User: The target is a GTP-binding protein from Pseudomonas, possibly just one domain of it, and the binder is a nanobody.

Target sequence: MFSSWTWQQTATLNIERLRGWLQVLPSDVFRVKGLVVLAQSSSAHWLQHVGSRSQFLPATDEAMVNVSRLVFIARRGFDGWDALERGLQACKITEDERT

Starting nanobody: QVQLQESGGGLVMTGGSLRLSCAVSGRTSSLNVMAWFRQAPGKEREFVSGMLLLIGDTYSADSVKDRFTISRDKTKNTVYLQMNSLKPEDTAVYYCAATSLTRVVFGDDTSQYDYWGQGTQVTVSS

Predicted starting complex, target first:
Amino acid sequence: MFSSWTWQQTATLNIERLRGWLQVLPSDVFRVKGLVVLAQSSSAHWLQHVGSRSQFLPATDEAMVNVSRLVFIARRGFDGWDALERGLQACKITEDERT
Amino acid sequence: QVQLQESGGGLVMTGGSLRLSCAVSGRTSSLNVMAWFRQAPGKEREFVSGMLLLIGDTYSADSVKDRFTISRDKTKNTVYLQMNSLKPEDTAVYYCAATSLTRVVFGDDTSQYDYWGQGTQVTVSS
Repeated sequence: MFSSWTWQQTATLNIERLRGWLQVLPSDVFRVKGLVVLAQSSSAHWLQHVGSRSQFLPATDEAMVNVSRLVFIARRGFDGWDALERGLQACKITEDERT
Repeated sequence: QVQLQESGGGLVMTGGSLRLSCAVSGRTSSLNVMAWFRQAPGKEREFVSGMLLLIGDTYSADSVKDRFTISRDKTKNTVYLQMNSLKPEDTAVYYCAATSLTRVVFGDDTSQYDYWGQGTQVTVSS
């Protein structure tokens, strides 16, 4: 039995903050998968995060995509989704980073 | 406004196979999860198998996970349930269900699903 959370926004993410945040996810979160738009990248990337391993693979067949979409998979009864959403919002690039 | 229509049910012998189809129409881009449920006479609806549509990951009830496979054909907007090694205890009405909820707990909680098909009867004879 699992619970899931789908997050979707027109959002560009900082890869270093995202990598760091993925390493400190609660242990009840088993997997994160989806498509992310990363700062200073020519393409979106497929993200797969399982255990402590994060993989980013260029999504070369996803032209014209500017929407980041992630699915989180956790233990049934996990109740930390709001905190995860706040942490993910902190991975979005800031105005200073858009230059 | 999503419509679901199941097909493929029928009578089959123990050990046989069936493939159920769920045709999906309407505003399908907002859907996040699709699942199959079943209901035997006198019992509650129970979860059979589900799919996270964005990433394609699937989950099945322990009683069927080595025999039933949920899959999807995006080009036809159709979700399938392949049922192999059927047993008499698989006899039920099978329902396709869908939800646009962003937070979903897999299992028997049917209240999470906003859209349901009419059901298709599967009867497994000995």

Where is the site?

Reply: It covers the target's N-terminal stretch, M1 to T6, strand residues including K33, R69, V71 and I73, loop residue R76, and a helix carrying W81 and D82. The nanobody's CDR3 pairs backbone to backbone with the N-terminal stretch, while CDR2 rests on the strands. Numbering runs sequentially along each chain, with no antibody scheme. All structures and binding effects here are computed, so they are presumably reasonable guesses, but none is measured.

User: Will the target be bound less tightly after I55L, in CDR2?

Reply: No, about equally tightly, the prediction says. Leucine, like isoleucine, lies against the target's K33 and V71, so either greasy shape seems to serve. Nearby, the binder's L52 slips off target V71 and I73, and its L54 replaces N32 against target T6. The starting sequence remains the working design.

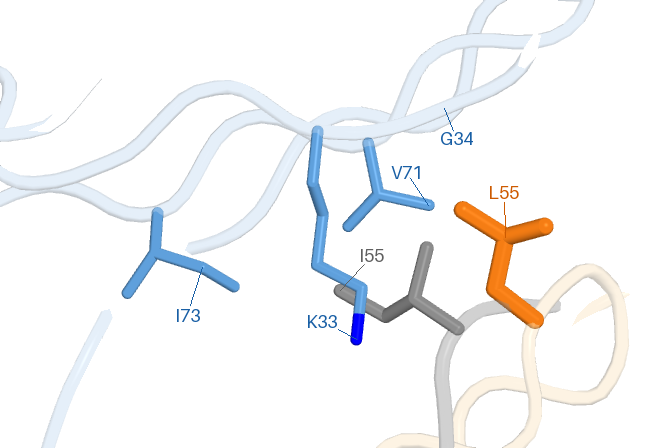
The I55L change beside target K33, G34, V71 and I73, with the old side chain gray, the new one orange and target residues blue. Each close-up shows one of several predicted models, with close polar atoms joined by dashes; the text goes by what most predictions agree on, which may be fewer bonds.

User: Suppose someone swaps in L52I, also in CDR2. Is that an upgrade?

Reply: Yes, a predicted upgrade, and it enters the working design. Leucine touches the target's S4, V71 and I73, while isoleucine keeps only the hydrophobic V71 and I73. The binder's V104 also loses a hydrogen bond to target S4. Isoleucine may fit the patch better in this setting, but the contacts don't explain the gain.

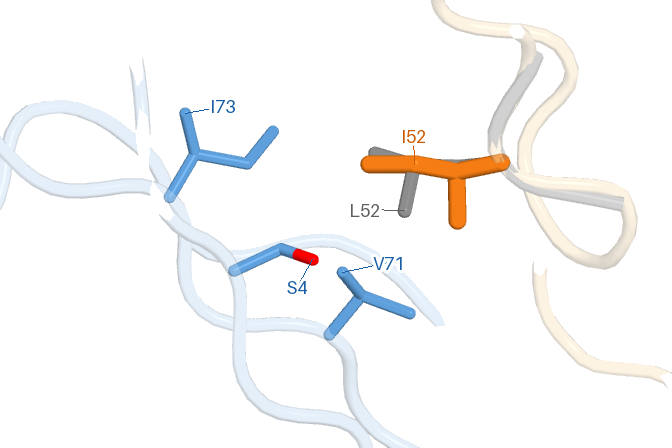
The L52I change with target S4, V71 and I73.

User: Up, down or flat: how does N32L, in CDR1, affect binding?

Reply: Flat, as modelled. Both side chains touch the target's T6, so the amide appears dispensable. Binder Y59 gains contact with target I73, and binder V105 with target S3, to no clear benefit. N32 stays.

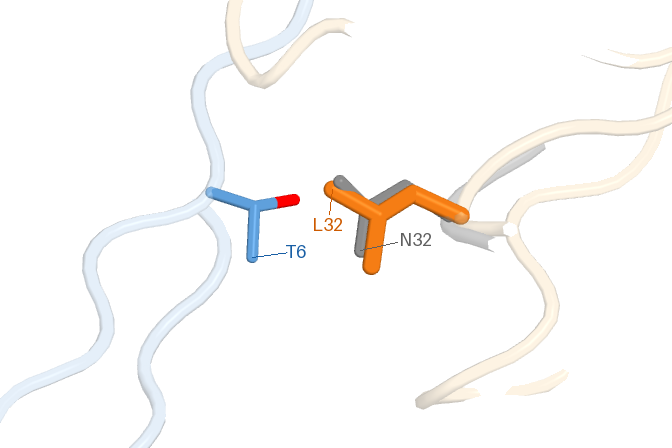
The N32L change next to target T6.

User: Might the G107V variant, in CDR3, be expected to bind more poorly?

Reply: Yes, far poorer binding is expected, so G107 stays. Glycine only grazes the target's M1. Valine presses against M1 and F2 and takes over the backbone hydrogen bond to F2 from the binder's F106, which also loses M1. Binder V105 moves from target R76 to G77. The branched hydrophobic residue seems to pull the loop out of register.

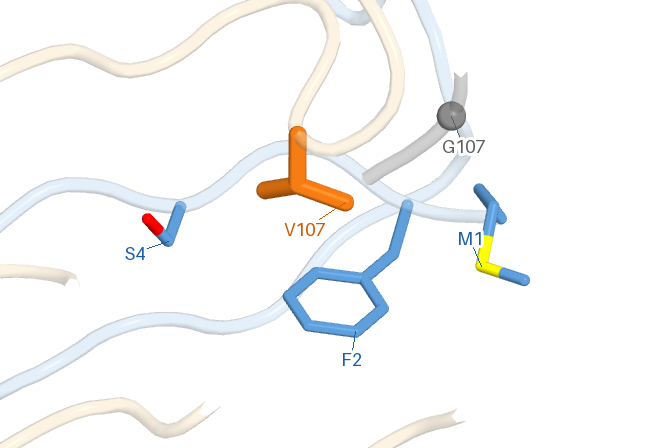
The G107V change with target M1, F2 and S4, the old binder laid onto the new pose.

User: What is the net effect of T102S, in CDR3?

Reply: No net effect is predicted, and T102 stays. Both residues form a backbone hydrogen bond with the target's T6. Serine keeps the hydroxyl and drops a methyl group that apparently contributes little.

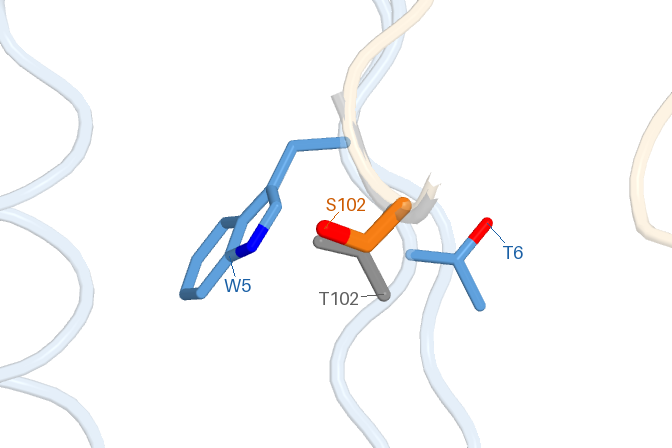
The T102S change beside target W5 and T6.

User: Does I55Q favour binding or disfavour it?

Reply: It disfavours it in the prediction, so I55 stays. Glutamine still reaches the target's K33 and V71, but a polar amide is probably a poorer partner for valine and the hydrocarbon stem of lysine. Among other shifts, binder I52 loses target I73, and binder D57 no longer lies snugly against target K33.

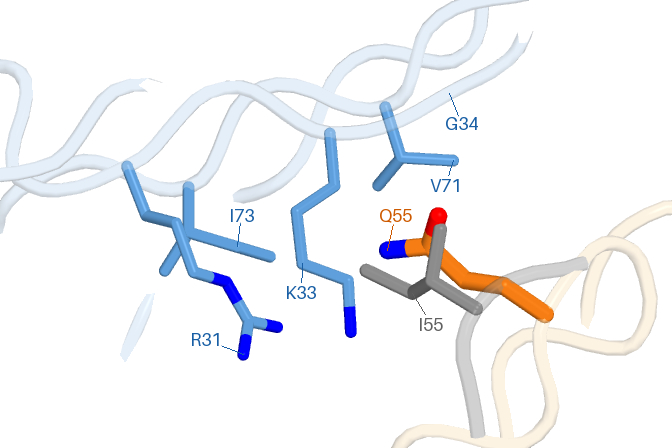
The I55Q change among target R31, K33, G34, V71 and I73.

User: Will the target be held less tightly after T102I?

Reply: Yes, much less tightly by the computed result, and the change is dropped. The backbone bond to target T6 survives, so the contacts don't account for this. Since serine is tolerated, the position may need a hydroxyl or lack room for a larger hydrophobic group.

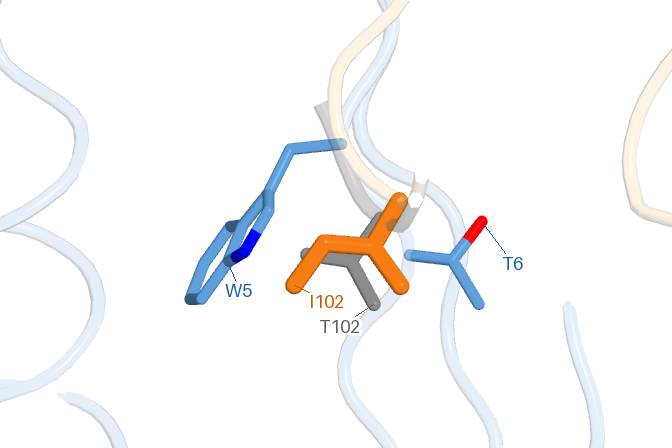
The T102I change beside target W5 and T6.

User: Would F106S, in CDR3, be an upgrade?

Reply: No, a predicted downgrade, so F106 stays. Phenylalanine lies against the target's M1 and F2 and bonds to the F2 backbone. Serine gives all that up and touches target R76 instead. Binder V105 leaves R76 to bond with the target's G77 backbone, and binder D108 forms a salt bridge with R76. These polar contacts seem not to repay the lost ring.

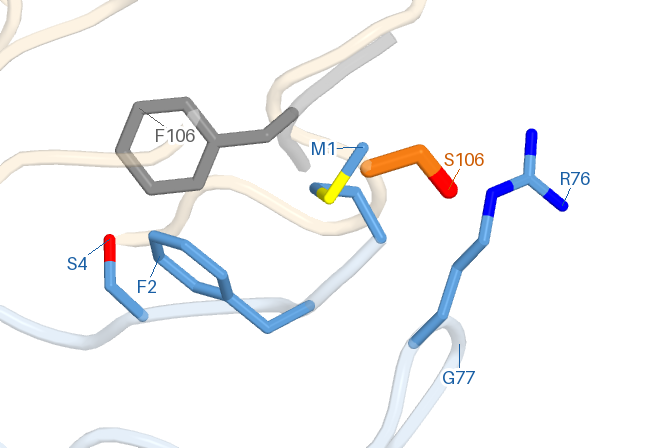
The F106S change with target M1, F2, S4, R76 and G77.

User: Is binding up, down or flat with D57L, in CDR2?

Reply: Sharply down, as modelled, and D57 is kept. Aspartate sits against the target's K33 and forms a salt bridge with it. Leucine cannot pair with that charge and turns to target I73, which binder I52 loses. Leaving the lysine without its partner is the likeliest cost.

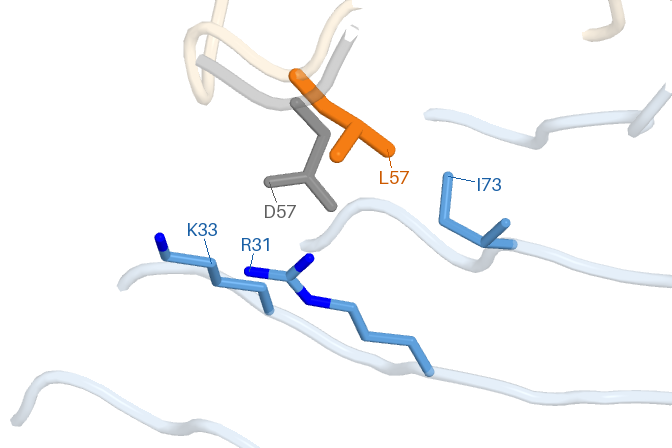
The D57L change with target R31, K33 and I73.

User: Should we expect poorer binding from Y59G, in CDR2?

Reply: No, it is expected to bind better, and it joins L52I in the working design. Tyrosine rests on the target's F2, which glycine hardly reaches. With the ring gone, binder I52 meets F2 and binder D57 meets target I73. The tyrosine may have been keeping its neighbours from settling onto the surface.

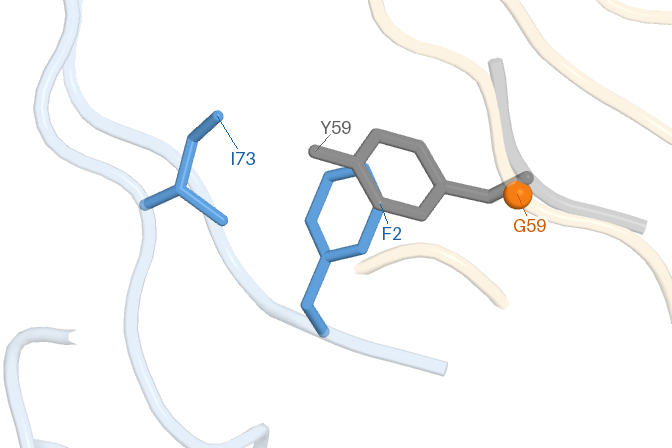
The Y59G change near target F2 and I73.

User: With G59 in place, what is the net effect of T102S?

Reply: Again no net effect is predicted, and T102 stays. The backbone bond to target T6 persists, and the methyl group looks optional here too.

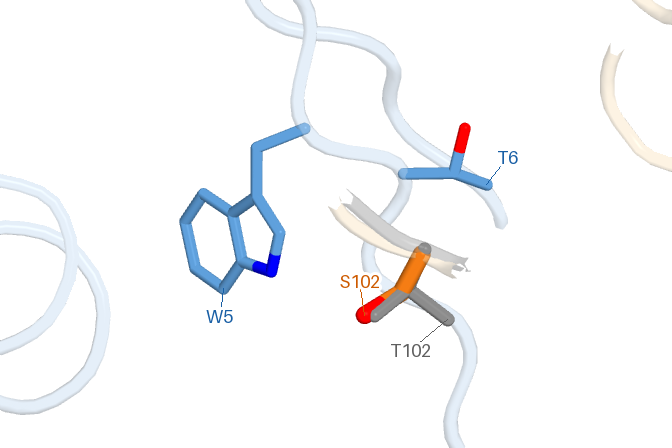
The T102S change in the G59 design, beside target W5 and T6.

User: Is binding favoured or disfavoured by F106Q?

Reply: Strongly disfavoured, according to the prediction, so it is not kept. Like serine, glutamine abandons the target's M1 and F2, backbone bond included, for R76. Binder V105 again bonds to target G77, and binder D108 pairs with R76. A longer side chain apparently cannot stand in for the ring, though the contacts don't show why this loss is so large.

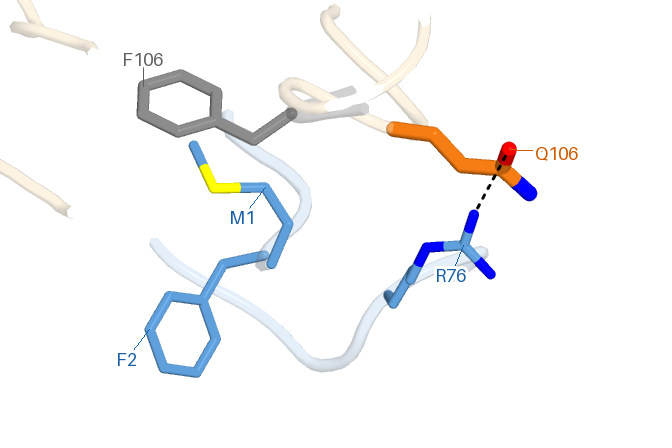
The F106Q change with target M1, F2 and R76.

User: Will L54F, in CDR2, loosen the hold on the target?

Reply: No, a tighter hold is predicted, and F54 is carried forward with I52 and G59. Leucine touches the target's R69 and V71. Phenylalanine keeps R69, leaves V71 and reaches G34 and W46. A flat ring plausibly fits well over a glycine and beside a tryptophan, outweighing the contact that binder N32 loses with target T6.

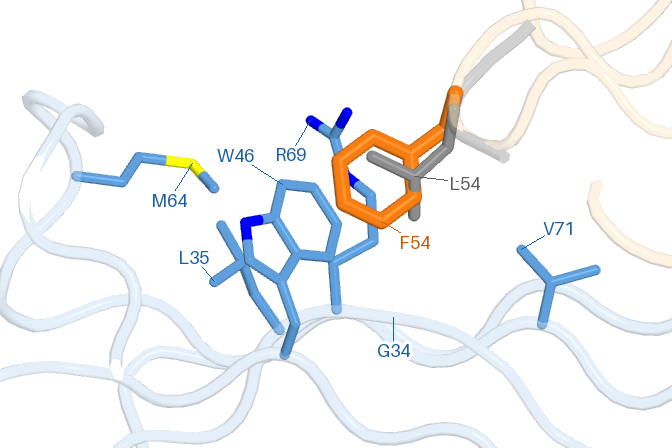
The L54F change among target G34, L35, W46, M64, R69 and V71.

User: Suppose V104D goes into CDR3. Is that an upgrade?

Reply: No, the prediction is a downgrade, and V104 stays. Aspartate keeps valine's backbone pairing with the target's S4 and adds hydrogen bonds to the S4 backbone and target W81. However, binder I52 and D57 lose target I73, and binder F106 loses its backbone bond to target F2. Accommodating a charge here seems to disturb more than the new bonds are worth.

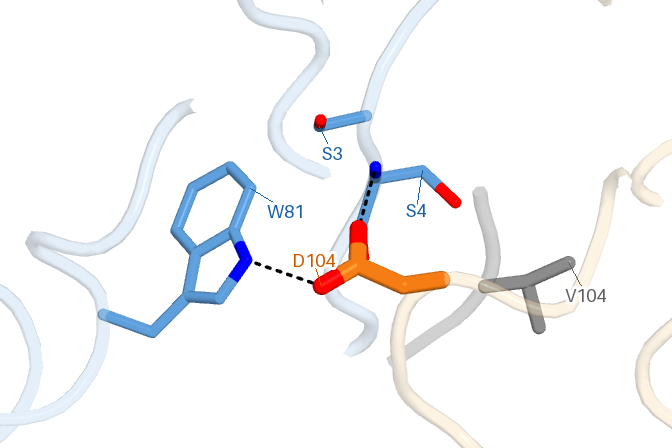
The V104D change with target S3, S4 and W81.

User: Up, down or flat for the reversion I52L?

Reply: Flat, as computed, so I52 stays. Both residues now touch the target's F2, S4, V71 and I73, and with leucine the binder's V104 regains a hydrogen bond to S4. Isoleucine's earlier advantage apparently depends on its surroundings and no longer shows alongside F54 and G59.

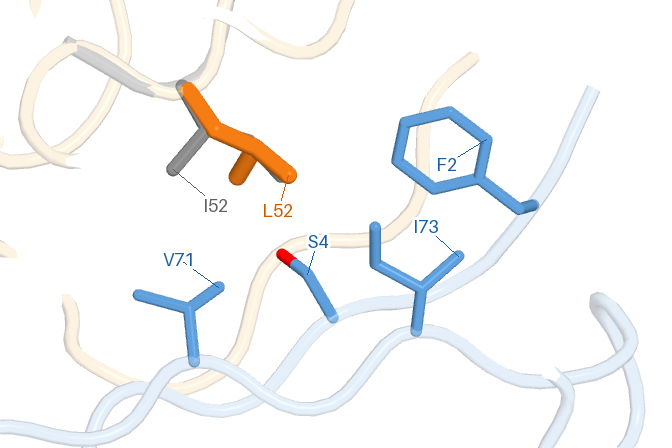
The I52L change with target F2, S4, V71 and I73.

User: Might F54D be expected to bind more poorly?

Reply: Yes, poorer binding is expected, and F54 is retained. Aspartate forms a salt bridge with the target's R69 but loses the ring's contacts with G34 and W46. As with the move from leucine, covering those residues seems to be what pays.

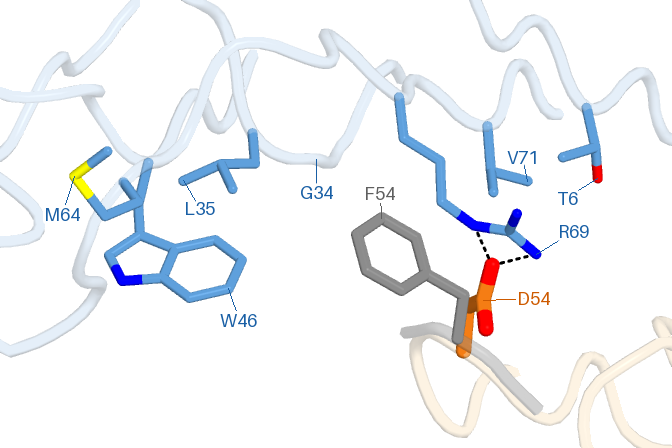
The F54D change among target T6, G34, L35, W46, M64, R69 and V71.

User: What is the net effect of I55P?

Reply: A net loss in predicted binding, so I55 stays. Proline still touches the target's K33 and V71, and the contacts offer no explanation. It may cover them less fully than isoleucine or leucine, or its rigid ring may strain CDR2.

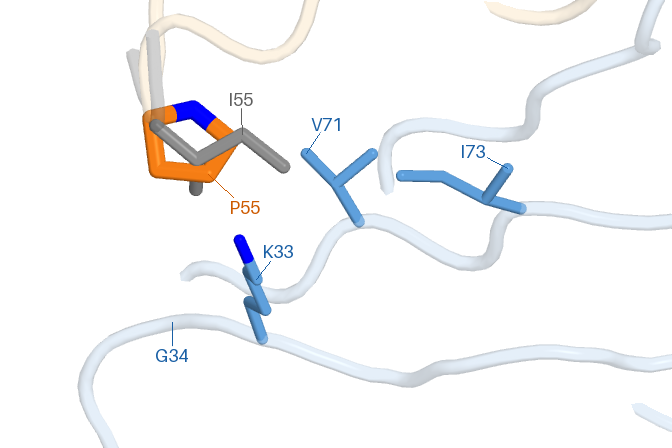
The I55P change with target K33, G34, V71 and I73.

User: Does G107D favour binding or disfavour it?

Reply: Neither, the prediction suggests, and G107 stays. Aspartate skims the target's M1, as glycine does, and comes near R76 without forming a salt bridge. Binder V104 gains a hydrogen bond to target S4. The position can evidently take a side chain, so valine's trouble more likely comes from its branching or greasiness.

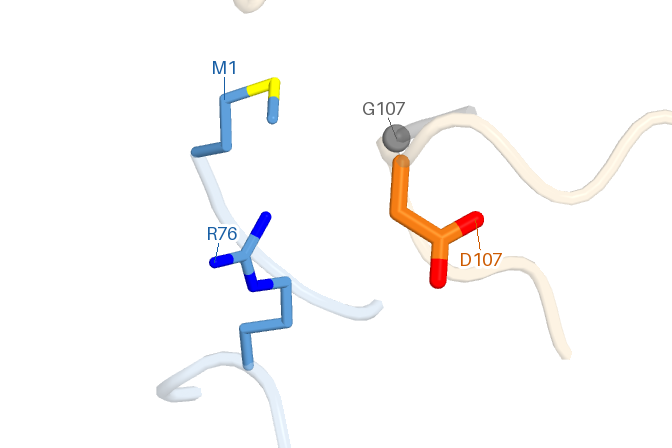
The G107D change near target M1 and R76.

User: Will the target be bound less tightly after F106G?

Reply: Yes, less tightly as modelled, so F106 stays. Glycine loses the ring's hold on the target's M1 and F2 and the backbone bond to F2, only brushing F2 and R76. Binder D108 reaches M1 and pairs with R76, and binder I55 gains target I73. As with serine and glutamine, the new contacts don't appear to compensate.

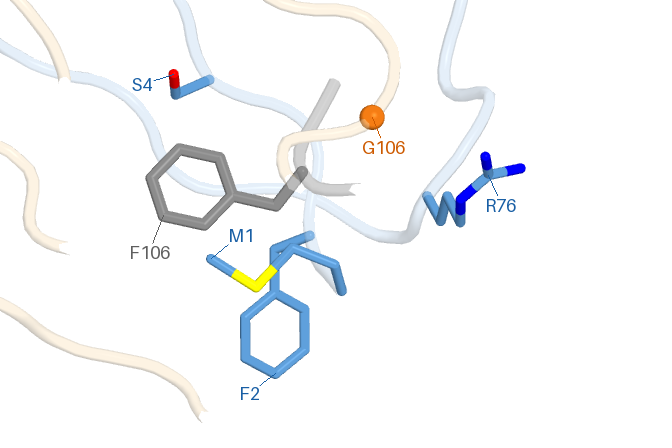
The F106G change with target M1, F2, S4 and R76.

User: Which design comes out best overall?

Reply: The one carrying L52I, L54F and Y59G, all in CDR2. It is predicted to bind far better than the start, and its modelled interface is a confident one.

Final sequence: QVQLQESGGGLVMTGGSLRLSCAVSGRTSSLNVMAWFRQAPGKEREFVSGMILFIGDTGSADSVKDRFTISRDKTKNTVYLQMNSLKPEDTAVYYCAATSLTRVVFGDDTSQYDYWGQGTQVTVSS

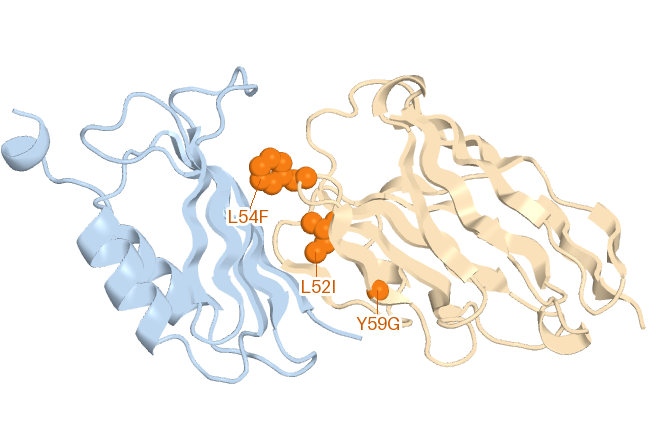
The whole final complex, with the target pale blue, the binder pale orange and side chains that differ from the start as orange spheres.

User: So what does this target want from a binder?

Reply: The predictions favour a CDR3 paired along the target's N-terminal stretch, with binder 102, 104 and 106 bonding to the backbone of target T6, S4 and F2. They favour threonine or serine at 102, valine over aspartate at 104, and phenylalanine at 106 to cover target M1 and F2. Binder R103 lies against target W5 and W81 and pairs with D82 and E85, though no variant tests it.

In CDR2, they favour isoleucine or leucine at 52 and 55 over the target's hydrophobic patch around V71, and an aromatic ring at 54 against target G34, W46 and R69. Aspartate at 57 pairs with target K33 and, in the final design, R31, while glycine at 59 seems to leave its neighbours room.

The changes to avoid are isoleucine at 102, valine at 107, glutamine or proline at 55, and loss of the charge at 57. The predictions also go against trading the rings at 54 and 106 for polar or tiny residues, even when a new salt bridge appears.